# A nanobody interface with the protease Prp

The target is the ribosomal-processing cysteine protease Prp from Blautia.

Target sequence: MIHVRVHKNGIEMYGHAECSVNGQDIVCAAISALTCSLINSLSDLAMENIRQETGSGMTVIAWQKLTDKGKLLVDSWYLSLLDINREYNCIKFI

Starting nanobody, numbered sequentially along the chain: QVQLVESGGGLVQPGGSLRLSCAASGFTISSYMMTWVRQAPGKGPEWIAVIRKSGTTDRTDSTKGRFTISRDNAKNTLYLQMTSLKPEDTALYYCAKIAHITSMGGKDYRGPGTQVTVSS

Structure prediction before any mutation:
């Protein structure tokens, strides 16, 4: 189960999808790709000043304040995670 | 002009049910993603449920499936059906137009809210 928290200053993700069951490797890859795209888009497209830290089973993205463009990118990412979770039920939004 | 007006809140005992309404004017709710958000005293806003343009719904895990978002396009009205209410559900509930899912219920494009108080 992957836990996802979004607050005004960042995103915290921790835990594991059960990637050893059929289709779960695809879910882990999809979440990773979407999160990487979010990080790059926040920095390169929205020109946001963000920090990121990634460890074993944990990802943190941090910012002081997002512009409207940055908020839209985070919302787009969050909608994509909701879509994955409707299909696979492997994400807990806290 | 865009306007959202919530109603249906009030005082209810634990285990009770309420249906919140959000009357929209100045836009067509079925053309947008709509959300319900709550804000408890001393806490930040928490999104509860979303209904997409397509009619697909999603809801937060924190309410354990007790709350259901729906809409009536003919009445241009959004609903939140709340069941098995608990004291921790006490909050100001408001609806919002367009993707404030992750910005903690931003105050643009929202109504003034309706108070729900769950107490014995």

Every structure and every effect described here comes from computed models of the complex, and none is measured.

## The CDR loops opposite the target helix

The first mutant changes the binder's M to Y at position 33, D to E at position 58 and I to Y at position 101. It is predicted to be a weaker binder than the starting design, which serves as the baseline until a mutant improves on it. In the baseline, M33 in CDR1 rests on target L79, D58 in CDR2 meets target L82 and R86, and I101 in CDR3 lies against target Y78 and L79. The mutant cannot be placed reliably on the target. Two tyrosines may crowd the surface around L79, but no single mutation can be blamed.

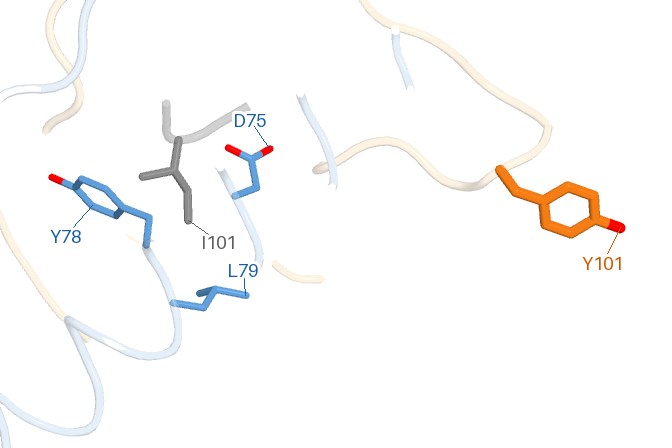
I to Y at position 101 is overlaid on the baseline pose, with the old side chain in gray, the new one in orange and target D75, Y78 and L79 in blue. In every panel, a dashed line is a polar contact in that particular model; the text counts only contacts that most of the models share.

With D to V at position 58, computed affinity declines relative to the baseline. The aspartate packs against target L82 and forms a salt bridge with target R86. Valine could supply nonpolar contact but has no polar group to offer the arginine, which may be why the mutant finds no dependable binding mode.

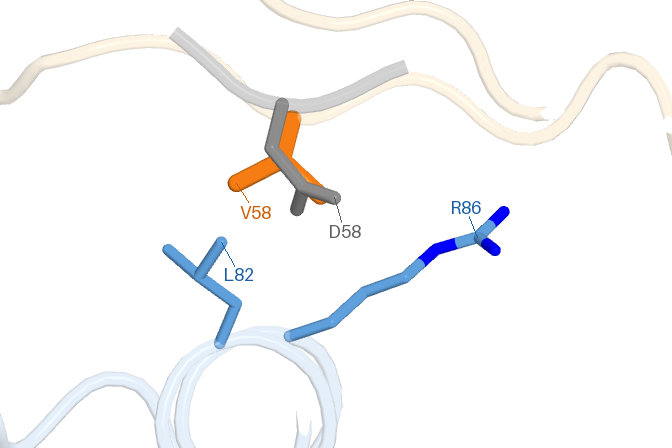
D to V at position 58 is shown with target L82 and R86.

For S to R at position 103, the predicted strength of binding shrinks. The serine in CDR3 has no stable partner and the mutant's placement is uncertain, so contacts do not explain the result. One possibility is repulsion between the new arginine and nearby target K71.

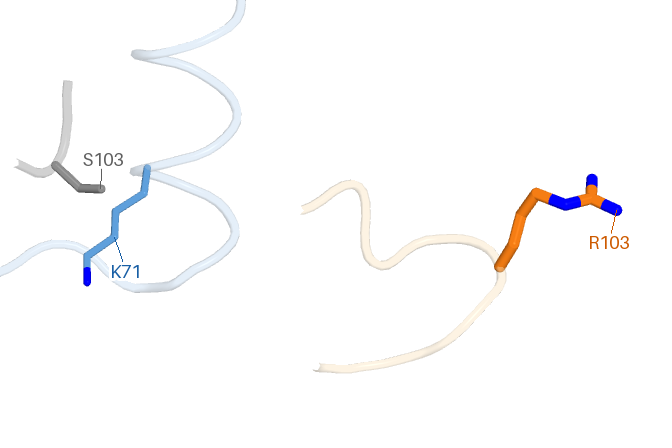
S to R at position 103 is overlaid on the baseline pose beside target K71.

The binder with T to V at position 57, D to N at position 58 and A to D at position 99 roughly matches the baseline in predicted binding. N58 keeps the packing against target L82 but gives up the salt bridge, while V57 makes a backbone hydrogen bond to target R86, which T57 only grazes. Position 99 stays at the fringe of target D75. Elsewhere, binder H100 settles against D75 and I101 against L82, M33 leaves target L79, and R52 no longer sits near the like charge of R86. Gains and losses may cancel, and the baseline is unchanged.

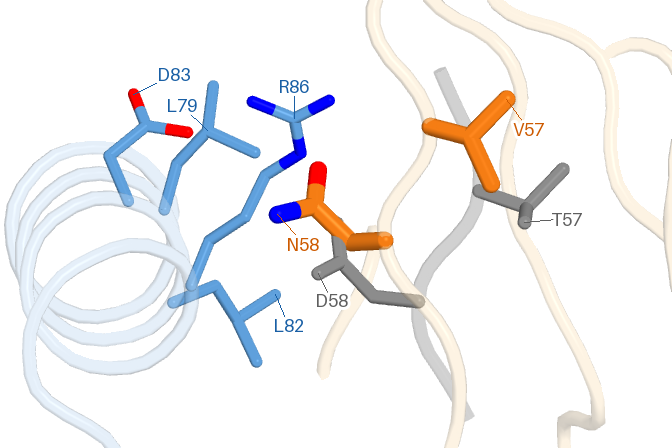
D to N at position 58 and T to V at position 57 appear with target L79, L82, D83 and R86.

## CDR3 and the surface around target D75

Modelling T to R at position 102 suggests poorer binding. The threonine fits against target V6 and Y78 and hydrogen bonds to target D75, putting both its nonpolar and polar character to use. Arginine could in principle pair with D75, yet no clear pose emerges, perhaps because it is too long for this site.

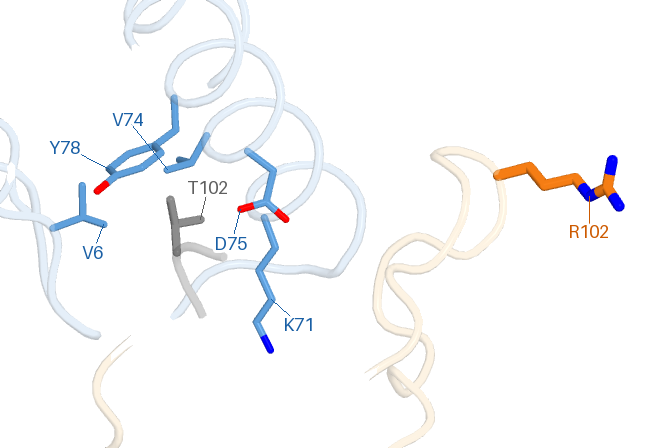
T to R at position 102 is overlaid on the baseline pose among target V6, K71, V74, D75 and Y78.

The next mutant combines R to E at position 52, T to M at position 102 and M to E at position 104, and its expected affinity trails that of the baseline. Binder R52 forms a salt bridge with target D83 and a hydrogen bond to the backbone of target L79, although it lies close to target R86. Glutamate would ease that repulsion but face another acid in D83. The mutant also removes the hydroxyl of T102 and puts a charge where M104 brushes target H7 and K8. Its pose is unresolved, and these possible costs cannot be separated.

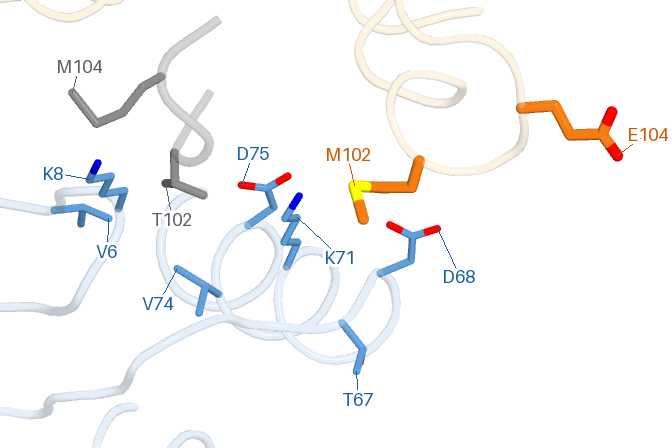
T to M at position 102 and M to E at position 104 are overlaid on the baseline pose near target V6, K8, K71, V74 and D75.

On its own, A to D at position 99 gives a stronger predicted binder, which becomes the baseline. Both side chains only skim target D75, so direct contact does not account for the gain. The differences lie elsewhere: binder W47 reaches target F93, T57 makes a backbone hydrogen bond to target R86, and I101 shifts from target L79 to V6. The aspartate may therefore act by changing how the loop sits. Its benefit here also suggests that the accompanying mutations at positions 57 and 58 together offset it in the earlier triple mutant.

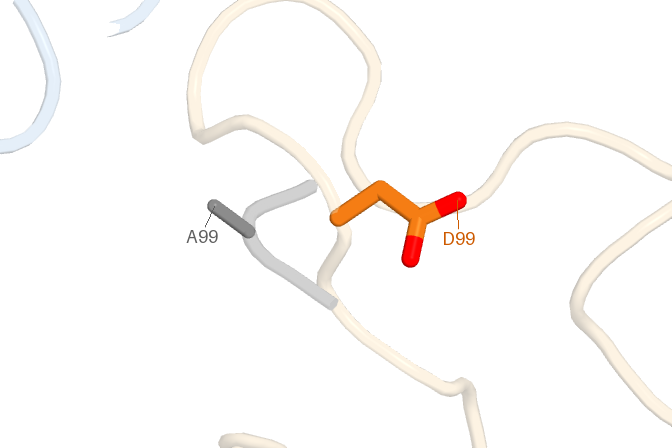
A to D at position 99 is shown with the old binder laid onto the new pose and no target residue near enough to draw.

## The contacts near target R86 and K71

In silico, affinity with D to M at position 58 falls far below the new baseline. Methionine might cover target L82 as the aspartate does, but it is longer and cannot pair with the charge of target R86. No trustworthy pose is found, suggesting that nonpolar surface is a poor substitute here.

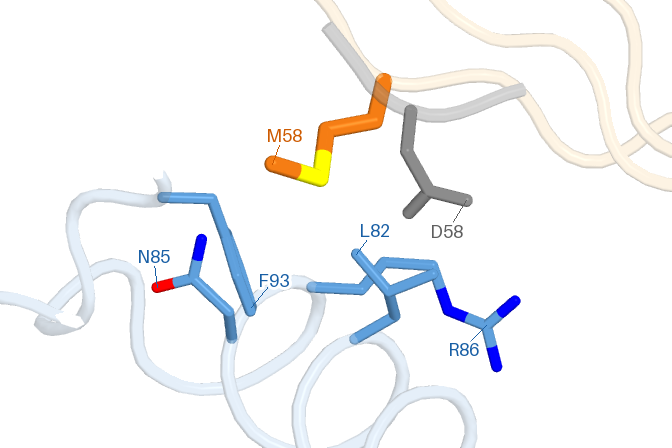
D to M at position 58 is shown with target L82, N85, R86 and F93.

For the mutant with T to V at position 57, D to N at position 58 and I to L at position 101, modelled binding weakens sharply. In the baseline, T57 and D58 both engage target R86, while I101 packs against target V6, D75 and Y78 and makes a backbone hydrogen bond to D75. The mutant has no settled placement. It differs only by L101 from the earlier mutant carrying V57, N58 and D99, which does dock, so leucine's different branching appears to fit poorly, at least in that setting.

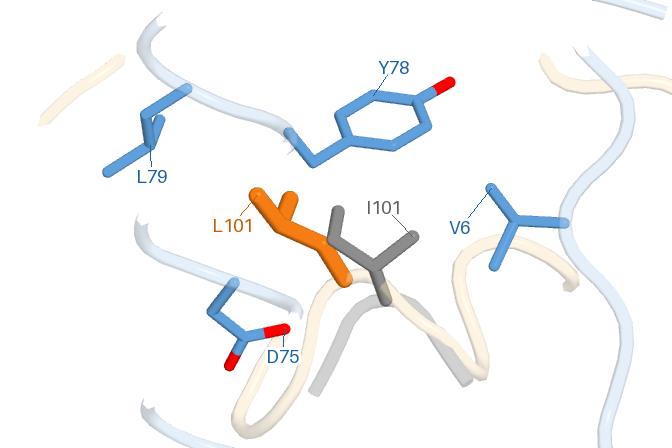
I to L at position 101 appears with target V6, D75, Y78 and L79.

The binder with T to S at position 56 is predicted to underperform the baseline by a wide margin. T56 has only glancing contact with target R86, yet removing one methyl group leaves the complex ill defined. The contacts do not explain this, though the branched threonine may help hold CDR2 in shape.

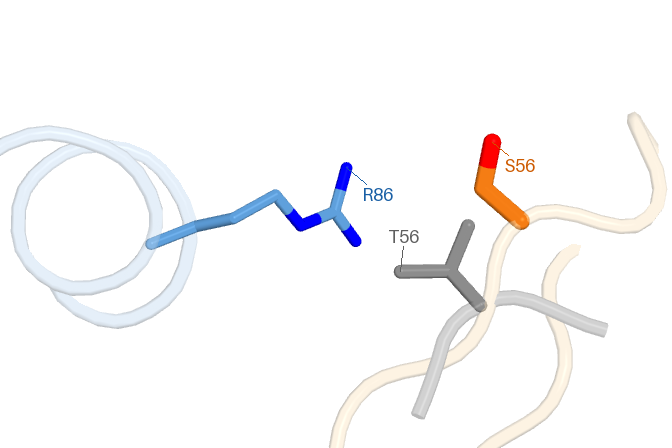
T to S at position 56 is shown beside target R86.

Modelling T to A at position 56, D to R at position 58 and T to A at position 102 together suggests much poorer binding. Arginine puts a positive charge where the aspartate pairs with target R86. The alanines trim T56, at the edge of R86, and T102, which in this baseline rests on target V74. Charge reversal is a plausible cause, but with three mutations and no reliable structure it remains an inference.

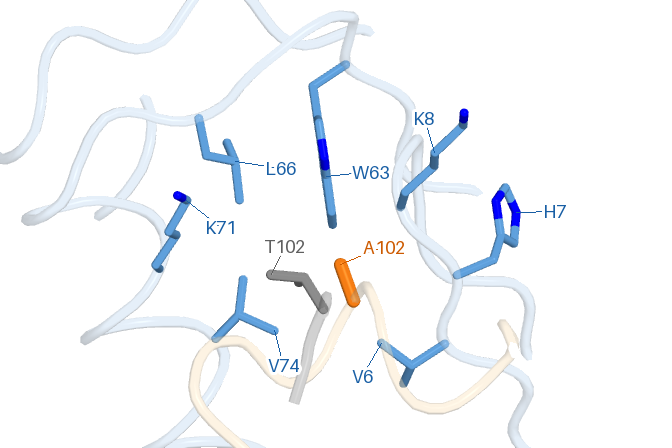
T to A at position 102 is shown among target V6, H7, K8, W63, L66, K71 and V74.

The computed affinity conferred by H to Y at position 100 lags far behind that of the baseline. The histidine lies against target K71 and hydrogen bonds to target D75. Tyrosine is also aromatic and can donate a hydrogen bond, but its donor sits farther from the backbone. The absence of a convincing pose suggests that the site depends on histidine's size and geometry.

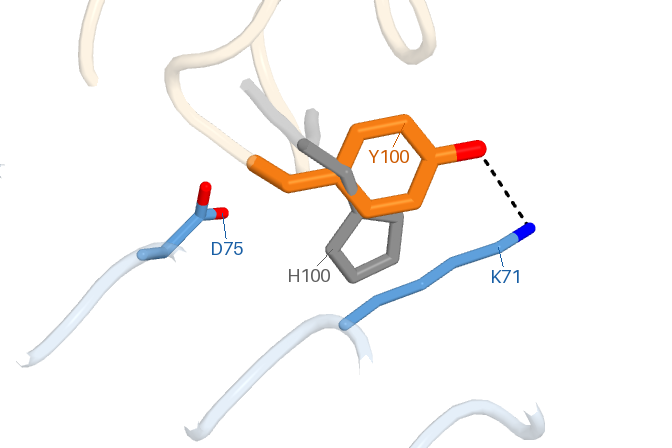
H to Y at position 100 appears with target K71 and D75.

The mutant with T to N at position 56 is a weaker predicted binder than the baseline. Asparagine, like threonine, hardly meets target R86, while over in CDR3 the contact with target V6 passes from I101 to T102. Serine and asparagine are both polar and both lack branching at the beta carbon, so threonine's shape may be what matters at this position.

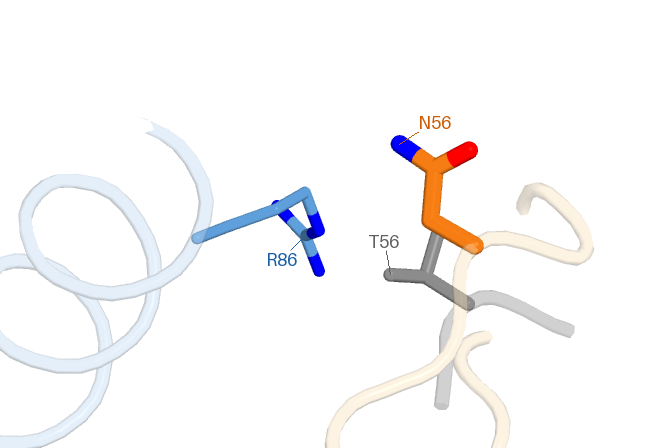
T to N at position 56 is shown beside target R86.

With D to I at position 58, affinity in silico drops steeply relative to the baseline. The aspartate's contacts with target L82 and R86 give way to an undetermined pose. As with valine and methionine, a nonpolar side chain seems ill suited to a spot bordered by an arginine.

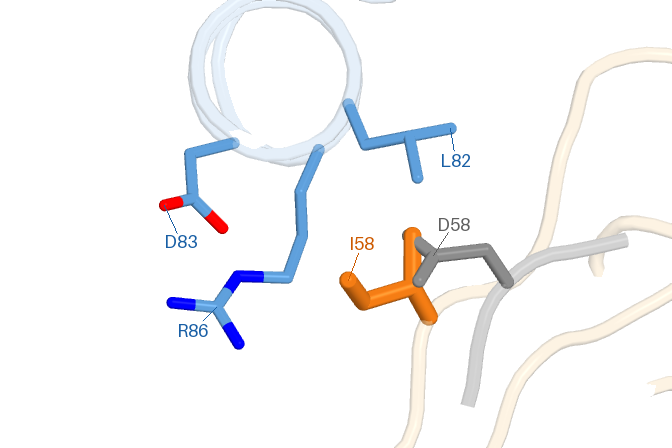
D to I at position 58 appears with target L82, D83 and R86.

## The flank of CDR3 and the patch around target L82

For G to Y at position 105, the predicted strength of binding grows greatly, and the mutation joins D99 in the baseline. Neither residue makes lasting contact with the target, and the only addition is packing of binder H100 against target D75. That hardly explains so large an effect. Glycine allows many backbone conformations, so tyrosine may restrict CDR3 to a shape suited to binding.

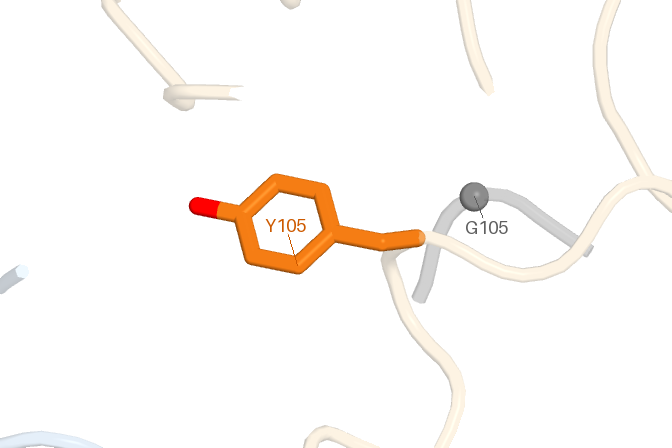
G to Y at position 105 is shown with no target residue close enough to draw.

The binder with I to F at position 101, S to E at position 103 and G to D at position 106 is expected to outbind the baseline, and all three mutations are carried forward. F101 keeps the backbone hydrogen bond to target D75 and the packing against D75 and Y78, while exchanging target V6 for L79 and L82 along the helix. E103 lies against target K71 and forms a salt bridge with it, where serine has no steady partner, consistent with the poor showing of arginine at this position. Position 106 remains without a stable contact. Both the broader packing and the charge pair could help, but neither is tested alone.

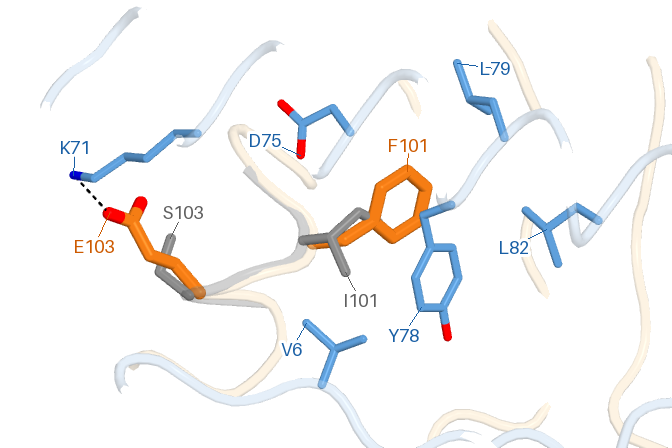
I to F at position 101 and S to E at position 103 appear with target V6, K71, D75, Y78, L79 and L82.

Modelling D to W at position 58 suggests far poorer binding. In this baseline D58 packs against target L82 without its earlier salt bridge, and tryptophan covers both L82 and target F93. However, binder W47 trades its hydrogen bond to target Y78 for simple packing, and T57 loses its backbone hydrogen bond to target R86. The bulky ring appears to gain contact at the expense of its neighbors, and the mutation is not kept.

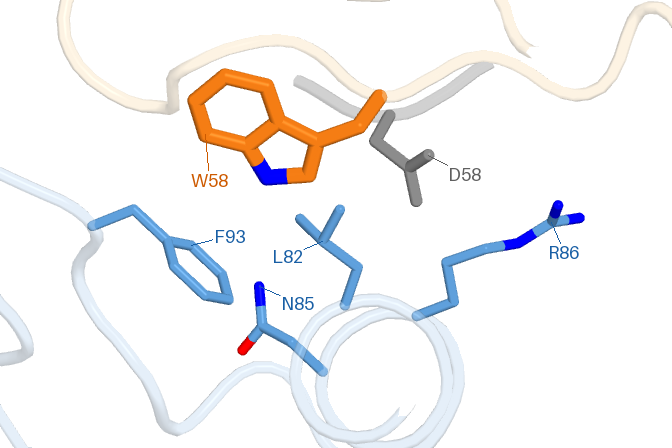
D to W at position 58 is shown with target L82, N85, R86 and F93.

## The interface as a whole

The best design carries A to D at position 99, I to F at position 101, S to E at position 103, G to Y at position 105 and G to D at position 106. It is predicted to bind far better than the starting nanobody, with a confidently modelled interface.

Final sequence: QVQLVESGGGLVQPGGSLRLSCAASGFTISSYMMTWVRQAPGKGPEWIAVIRKSGTTDRTDSTKGRFTISRDNAKNTLYLQMTSLKPEDTALYYCAKIDHFTEMYDKDYRGPGTQVTVSS

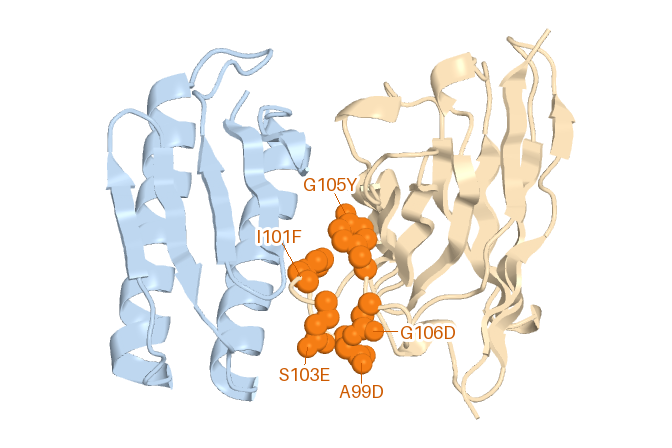
The final complex is shown with the target in pale blue, the binder in pale orange and the side chains that differ from the start as orange spheres.

The predictions favor a binder that covers the nonpolar middle of the target helix, at Y78, L79 and L82, and complements the charges on either side. Binder F101 supplies a broad hydrophobic face, while framework W47 hydrogen bonds to target Y78 and packs against L82 and F93. On one side, an acid at position 103 pairs with target K71, H100 hydrogen bonds to target D75, and a compact T102 rests on target V74 with its backbone bonded to that of target K8. On the other, a positive R52 pairs with target D83, and T57 makes a backbone hydrogen bond to target R86.

Position 58 does best with a small, polar aspartate, and nonpolar or bulky replacements are best avoided. The predictions also disfavor arginine at 102 or 103 and tyrosine at 100. They favor keeping T56, D99 and Y105, which make little or no contact with the target and may instead shape the loops that do.